# Side-chain swaps in a nanobody against a cupin domain-containing protein

The target is a cupin domain-containing protein from the Terrabacteria group.

Target sequence: MKQKEYFIEHLKLQKHVEGGWYAKTYASDITINDKSIASSIYFLLDDTNFSAYHKLTSDEIWYYHYGSSLHVSMIDLEGTLHDIKIGPNLEEGEVLQYTVPKEWIFASYVETGFSVVGCMVAPGFTYDDFKLYSYPELVERYPQHQSMIRKLTR

Starting nanobody, numbered sequentially: QVQLQESGGGLVQPGGSLRLSCAASGFTLRYHYMSWVRQAPGEGREWVSYILPQVNLIYYARSVKGRFTIARDNVKNTLYLLMDSLKSDDTAVYYCARQTRPPIKLEYFDHWGQGTQVTVSS

The two are predicted to dock like this:
């Protein structure tokens, strides 16, 4: 079994300020409306941290690569909470790939160990497309999800 | 408002076929774990089949594998159960059920339809 340090070193992952480790892998030279048509990263998350609730204006596709299952926790446009496991145990309801729809608010966490995934956004990522949420912001809008919001916000 | 409405049940002879439908409204069906569950007279609820969100990864109970087919139509927002080679043991009320988190367990279903009766008798 490879350890998380193996992937951090060999994939040259950098700490993300809001959780996890990442490295850019691709950004298309083709643009539409001044945005790359696609960009992607490697993302590594372990059980000591999480990726906090945020929103994008693009779809984001998650691809399992290695390690433990990773939860993607989402609040959809109707305010319903979803929790999807990205991982290799298909008979247990895990998926190898999942598309987070644009405008959904989402976070991720790992229960034990670490997970390495790919994440692709189309159109490609810009900071103008990104919104990070705080606990007060989300709990005011979605008080019914307070427990999960507390868990996955800074 | 979340609603699930089953239809397509009826009386059929052993060896016959039926197609059940579950029309969903108030949510987008393809983003949820969706199941068919049945309840025979005097019995508890028995999971029959489920389909995972977004992907066509599908699982069946052993008692129906090879005879039943679950399918999802994302355009119509409708779940189907195609039942072939029906046996008297398949007689039950069939429910469509939704869940938003893993693992697949009956206690985690947050919405149920009203059910549709399937009766298999000679």
């Amino acid at each position: 079994m490879k350890q998380k340090e193996y992937f951090i070193e060999h994939l040259k992952l950098q700490k993300h300020v809001e959780g996890g480790w990442y490295a850019k892998t691709y950004a298309s030279d083709i643009t539409i409306n001044d945005k790359s048509i696609a960009s992607s990263i490697y993302f590594l998350l372990d059980d000591t941290n999480f990726s906090a609730y945020h929103k994008l204006t693009s779809d984001e596709i998650w691809y399992y690569h290695y390690g433990s299952s990773l939860h993607v926790s989402m609040i959809d446009l109707e305010g319903t909470l979803h929790d999807i496991k990205i991982g290799p145990n298909l008979e247990e309801g895990e998926v190898l790939q999942y598309t987070v729809p644009k405008e959904w608010i989402f976070a991720s966490y790992v229960e034990t160990g670490f997970s390495v995934v790919g994440c692709m956004v189309a159109p490609g990522f810009t900071y103008d497309d990104f919104k990070l949420y705080s606990y007060p912001e989300l709990v005011e809008r979605y008080p019914q999800h307070q427990s999960m919001i507390r868990k996955l916000t800074r | 408002q979340v609603q699930l409405q089953e239809s397509g049940g009826g009386l059929v002879q052993p060896g016959g076929s039926l197609r059940l439908s579950c029309a969903a409204s108030g949510f987008t069906l393809r983003y949820h774990y969706m199941s068919w569950v049945r309840q025979a007279p005097g019995e508890g609820r028995e999971w029959v089949s489920y389909i995972l969100p977004q992907v066509n990864l599908i699982y069946y109970a052993r008692s129906v594998k090879g005879r039943f087919t679950i399918a999802r139509d994302n355009v119509k927002n409708t779940l189907y159960l195609l039942m072939d080679s029906l046996k008297s043991d398949d007689t039950a009320v069939y429910y469509c059920a939704r869940q938003t988190r893993p693992p697949i367990k009956l206690e985690y279903f947050d919405h149920w339809g009203q059910g549709t009766q399937v009766t298999v008798s000679s």

All structures and binding outcomes described here are computed rather than measured.

## Design 1

Given leucine in place of Tyr33 (CDR1) and tryptophan in place of Pro102 (CDR3), binding is expected to be weaker than for the starting nanobody, which remains the baseline. Tyr33 rests against target Ile84 and Gly93 and hydrogen-bonds to the Gly93 backbone, whereas the shorter leucine holds no lasting contact. Trp102 adds bonds to the target backbone at Asp83 and Glu92, apparently without compensating.

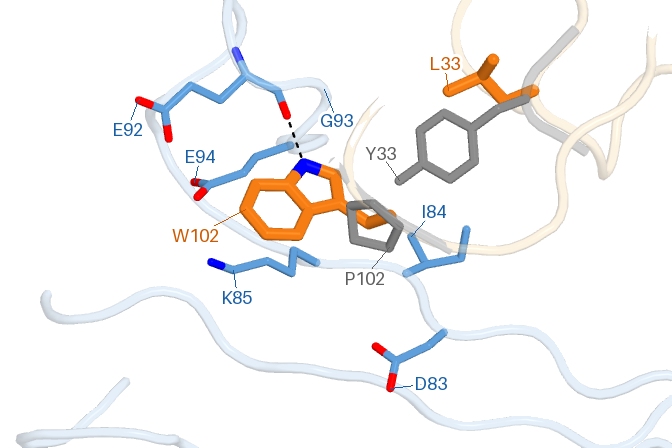
Leucine in place of Tyr33 and tryptophan in place of Pro102 near target Asp83, Ile84 and Gly93, with old side chains gray, new ones orange and target residues blue. These views use one predicted model apiece and draw its polar contacts as dashes; some don't hold up in repeat predictions, and the text doesn't count them.

## Design 2

If we introduce histidine in place of Arg101 and tyrosine in place of Pro102, predicted binding holds about steady. His101 keeps the contact with target Asp83 and adds Leu81. Tyr102 still meets target Lys85, reaches Gly93 and Glu94, and bonds backbone to backbone with Asp83. These extra CDR3 contacts bring no evident benefit, and the baseline stands.

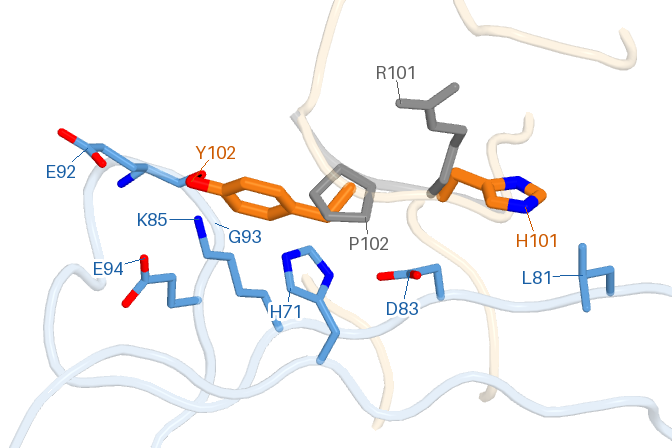
Histidine in place of Arg101 and tyrosine in place of Pro102, near target Leu81, Asp83 and Lys85.

## Design 3

The net prediction for glutamine in place of Leu57 (CDR2) and alanine in place of Pro102 is improved binding, making this the baseline. Gln57 trades a nonpolar contact with target Leu90 for a hydrogen bond to the Glu94 backbone. Ala102, which has the amide hydrogen that proline lacks, pairs with the backbone of target Asp83. Tryptophan and tyrosine also allow that pairing, so it does not guarantee a gain.

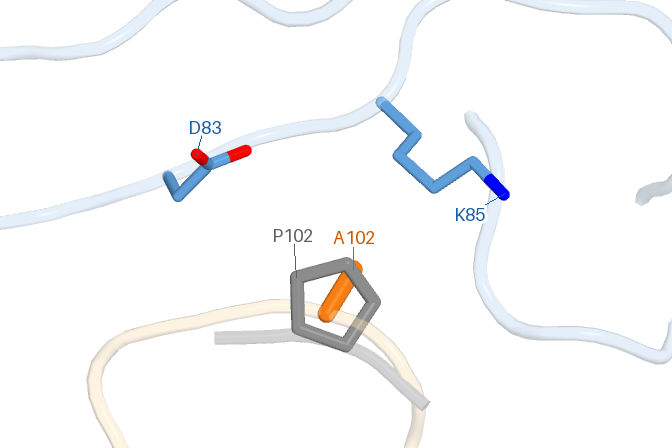
Alanine in place of Pro102, beside target Asp83 and Lys85.

## Design 4

Checked in silico, serine in place of Tyr31 (CDR1) with glutamate in place of Tyr59 (CDR2) looks like a downgrade, and both are dropped. Serine cannot cover target Pro101 and Trp104 as the ring does. Glu59 loses target Leu90 and the backbone hydrogen bonds, and sits against the similarly charged Glu91. Either swap could account for the decline.

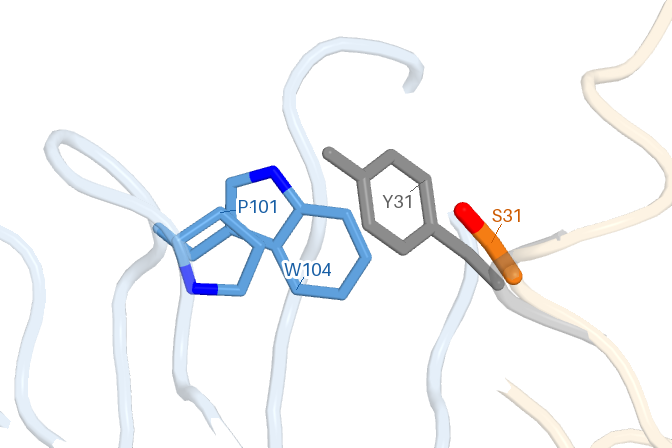
Serine in place of Tyr31, beside target Pro101 and Trp104.

## Design 5

The binder with tyrosine in place of His32 (CDR1) and lysine in place of Arg101 is predicted to bind more tightly, and becomes the baseline. Tyr32 stays against target His82 and adds a hydrogen bond to Asp76, while Lys101 preserves a positive charge beside target Asp83. Binder Ala102 shifts from target Asp83 and Lys85 to Gly93. The two swaps' contributions cannot be separated.

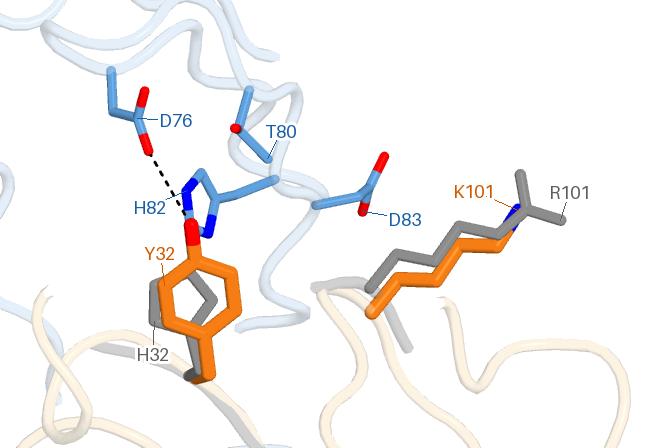
Tyrosine in place of His32 and lysine in place of Arg101, near target Asp76, His82 and Asp83.

## Design 6

Given phenylalanine in place of Tyr59, expected binding is essentially unaltered, so tyrosine stays. The ring still lies against target Leu90 and Glu91. The hydrogen bond to the Leu90 backbone disappears with the hydroxyl, suggesting that it contributes little.

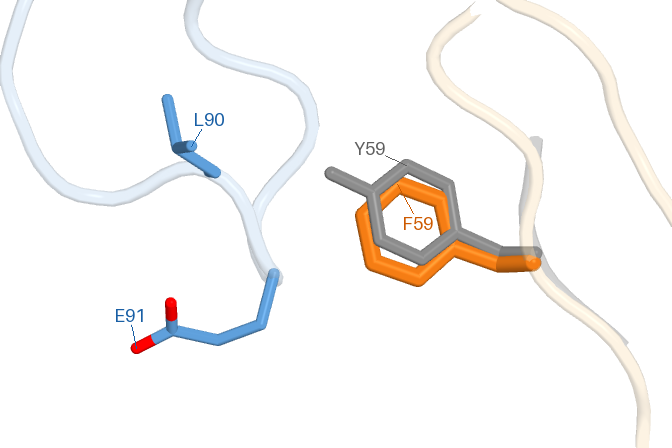
Phenylalanine in place of Tyr59, beside target Leu90 and Glu91.

## Design 7

If we introduce methionine in place of Tyr33 and phenylalanine in place of Gln54 (CDR2), modelled binding loosens, and the baseline stands. Met33 only grazes target Ile84 and Tyr98, while Phe54 meets target Thr99 and Pro101. The hydrogen bonds to the target backbone at Gly93 and Thr99 vanish, a plausible cost of removing both polar groups. Binder Thr100 also loses its bond to target Leu81.

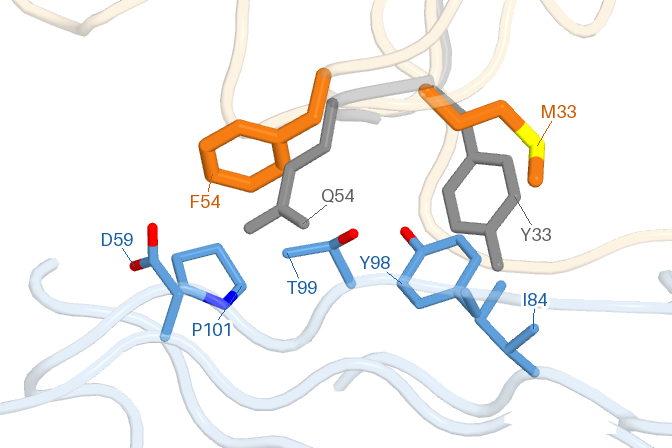
Methionine in place of Tyr33 and phenylalanine in place of Gln54 near target Ile84, Tyr98 and Thr99, with the old binder overlaid on the new pose.

## Design 8

The computed verdict on threonine in place of Ile58 (CDR2) is that binding is about the same. Neither side chain engages the target consistently, which probably explains the indifference. Isoleucine is retained.

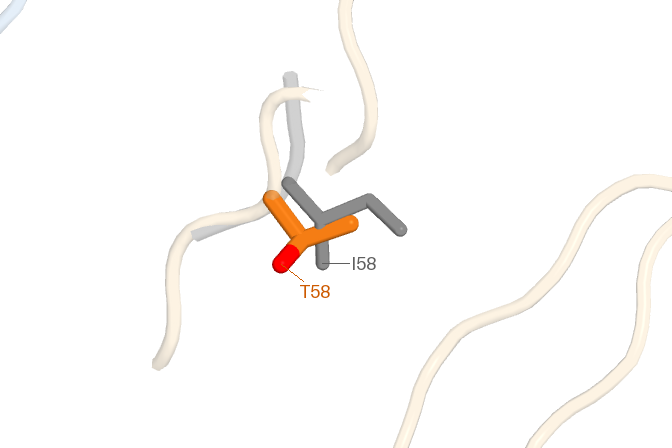
Threonine in place of Ile58, with no target residue near enough to draw.

## Design 9

Assessed in silico, phenylalanine in place of Leu52 with leucine in place of Val55 looks neutral, and neither CDR2 swap is kept. Phe52 meets target Gly93 and Val95 just as leucine does, and Leu55 firms up a marginal contact with target Val95. Extra hydrophobic bulk seems tolerated here but unrewarded.

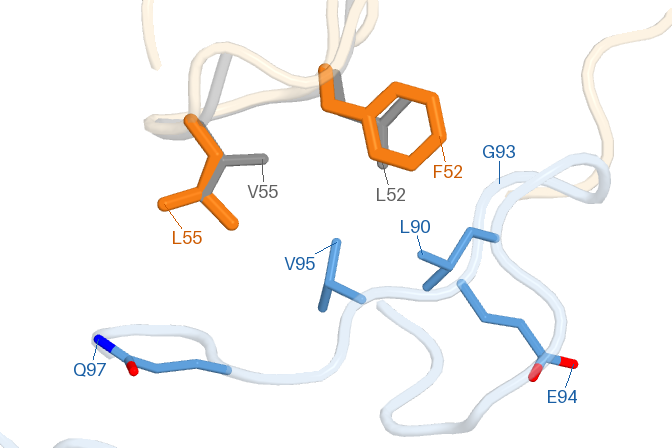
Phenylalanine in place of Leu52 and leucine in place of Val55, near target Gly93, Val95 and Gln97.

## Design 10

The binder with serine in place of Tyr32 and arginine in place of Tyr33 is predicted to bind far less tightly than the baseline, and is discarded. Ser32 loses target Asp76 and scarcely reaches His82. Arg33 keeps the bond to target Gly93 but gives up Ile84, suggesting that this bond cannot stand in for the two rings.

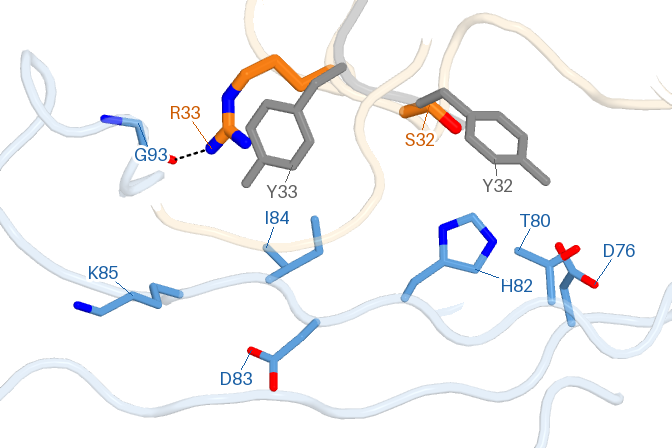
Serine in place of Tyr32 and arginine in place of Tyr33, near target Asp76, His82, Ile84 and Gly93.

## Design 11

Given isoleucine in place of Tyr31 and phenylalanine in place of Gln57, expected binding is greatly diminished, so neither is adopted. Ile31 touches target Trp104 but loses Pro101, which a flat ring may suit better. Phe57 exchanges the bond to the target's Glu94 backbone for contact with Leu90 and Glu91. These modest changes do not fully explain so large a decline.

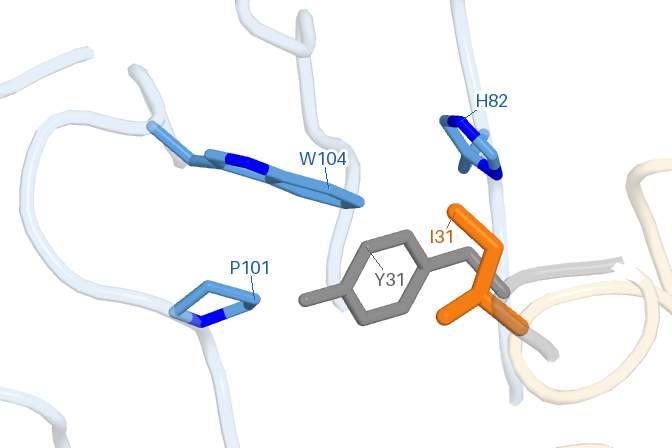
Isoleucine in place of Tyr31, near target His82, Pro101 and Trp104.

## Design 12

If we introduce lysine in place of Arg98 and arginine in place of Ala102, both in CDR3, predicted binding is far looser, and the baseline stands. Lys98 loses only a glancing contact with target Thr80. Arg102 bonds to the backbone of target Glu92 but brings its positive charge close to Lys85, where repulsion is likely. Binder Tyr33 also loses its bond to target Gly93.

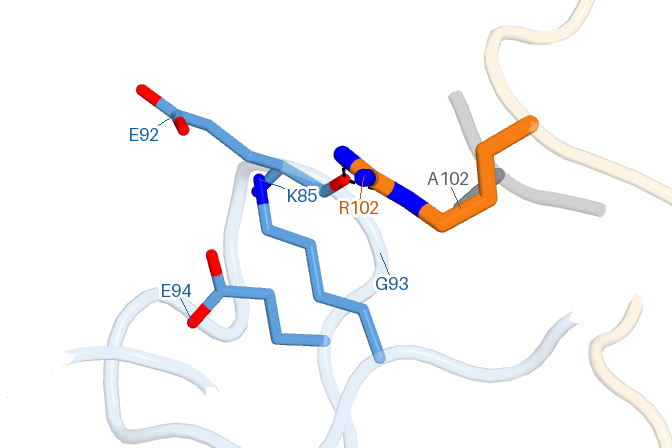
Arginine in place of Ala102, near target Lys85, Glu92 and Gly93.

## Design 13

The net prediction for phenylalanine in place of Tyr32 and leucine in place of Gln57 is little change in binding, and neither is carried forward. Phe32 lies against target Thr80 and His82, while Leu57 makes no persistent contact. The hydrogen bonds to target Asp76 and Glu94 are both gone, so neither appears essential. At binder position 32, the ring probably matters more.

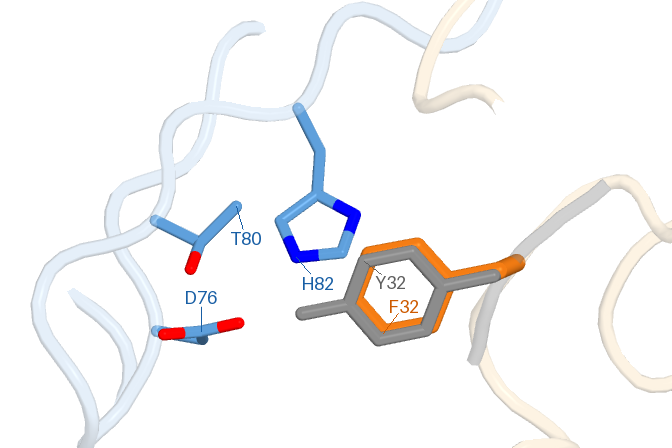
Phenylalanine in place of Tyr32, near target Asp76, Thr80 and His82.

## Design 14

Evaluated computationally, asparagine in place of Tyr32 with lysine in place of Tyr33 looks like a severe downgrade, and both tyrosines stay. Asn32 merely brushes target His82, and Lys33 skims target Asp83 and Ile84 without bonding to Gly93. As in design 10, polar side chains seem poor substitutes for the broad aromatic surfaces.

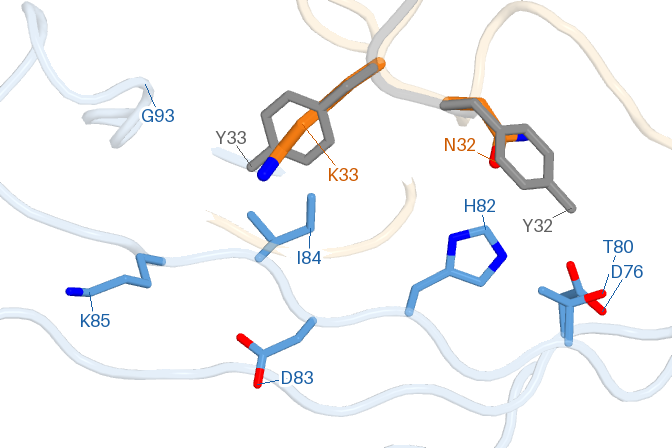
Asparagine in place of Tyr32 and lysine in place of Tyr33, near target His82, Asp83, Ile84 and Gly93.

## Design 15

The binder with leucine in place of Pro53 (CDR2) is predicted to bind more tightly, and becomes the baseline. Pro53 touches target Tyr98, yet Leu53 has no stable target contact, so its own contacts do not explain the gain. Removing proline may let the loop resettle: binder Tyr33 and Tyr50 gain contact with target Gly93 as binder Leu52 and Ala102 lose it, and Tyr50 bonds to the backbone of target Leu90.

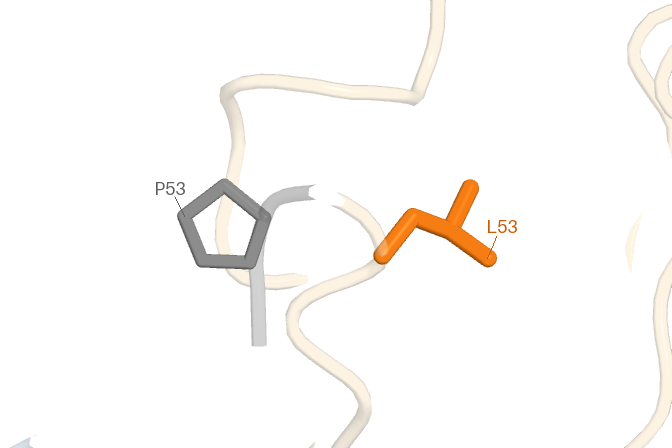
Leucine in place of Pro53, with the old binder overlaid on the new pose and no target residue near enough to draw.

## Final design and target preferences

Design 15 is the best overall, with predicted binding far better than at the start. It carries Tyr32, Leu53, Gln57, Lys101 and Ala102.

Final sequence: QVQLQESGGGLVQPGGSLRLSCAASGFTLRYYYMSWVRQAPGEGREWVSYILLQVNQIYYARSVKGRFTIARDNVKNTLYLLMDSLKSDDTAVYYCARQTKAPIKLEYFDHWGQGTQVTVSS

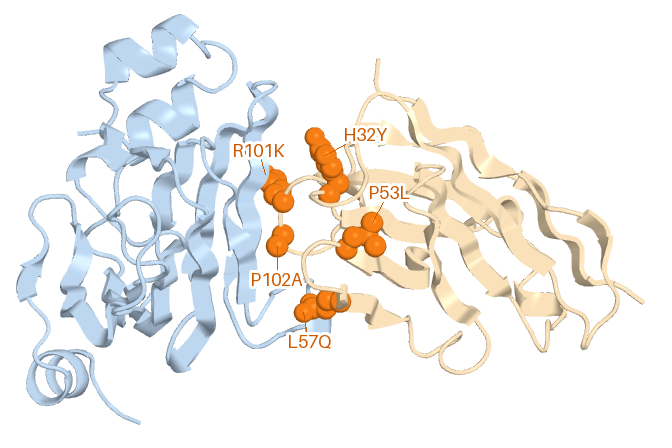
The whole final complex, with the target pale blue, the binder pale orange and side chains that differ from the start as orange spheres.

The predictions favor an aromatic CDR1, although the evidence comes from paired swaps. Tyr31 covers target Pro101 and Trp104, tyrosine or phenylalanine at position 32 meets target His82, and Tyr33 bonds to the backbone of target Gly93.

In CDR2, they favor leucine over proline at position 53, with Tyr50, Gln54 and Gln57 bonding to the target backbone at Leu90, Thr99 and Glu94, respectively. The last of these bonds seems dispensable, as does the hydroxyl of binder Tyr59.

In CDR3, Thr100 and Ala102 pair with the backbone of target Asp83, and Ile104 with that of target Glu92. The favored combination has lysine at position 101 and a small residue at 102.

The predictions argue against replacing the CDR1 rings with nonaromatic side chains and, more tentatively, against placing like charges beside target Lys85 or Glu91. Added bulk or extra contacts alone do not reliably improve predicted binding.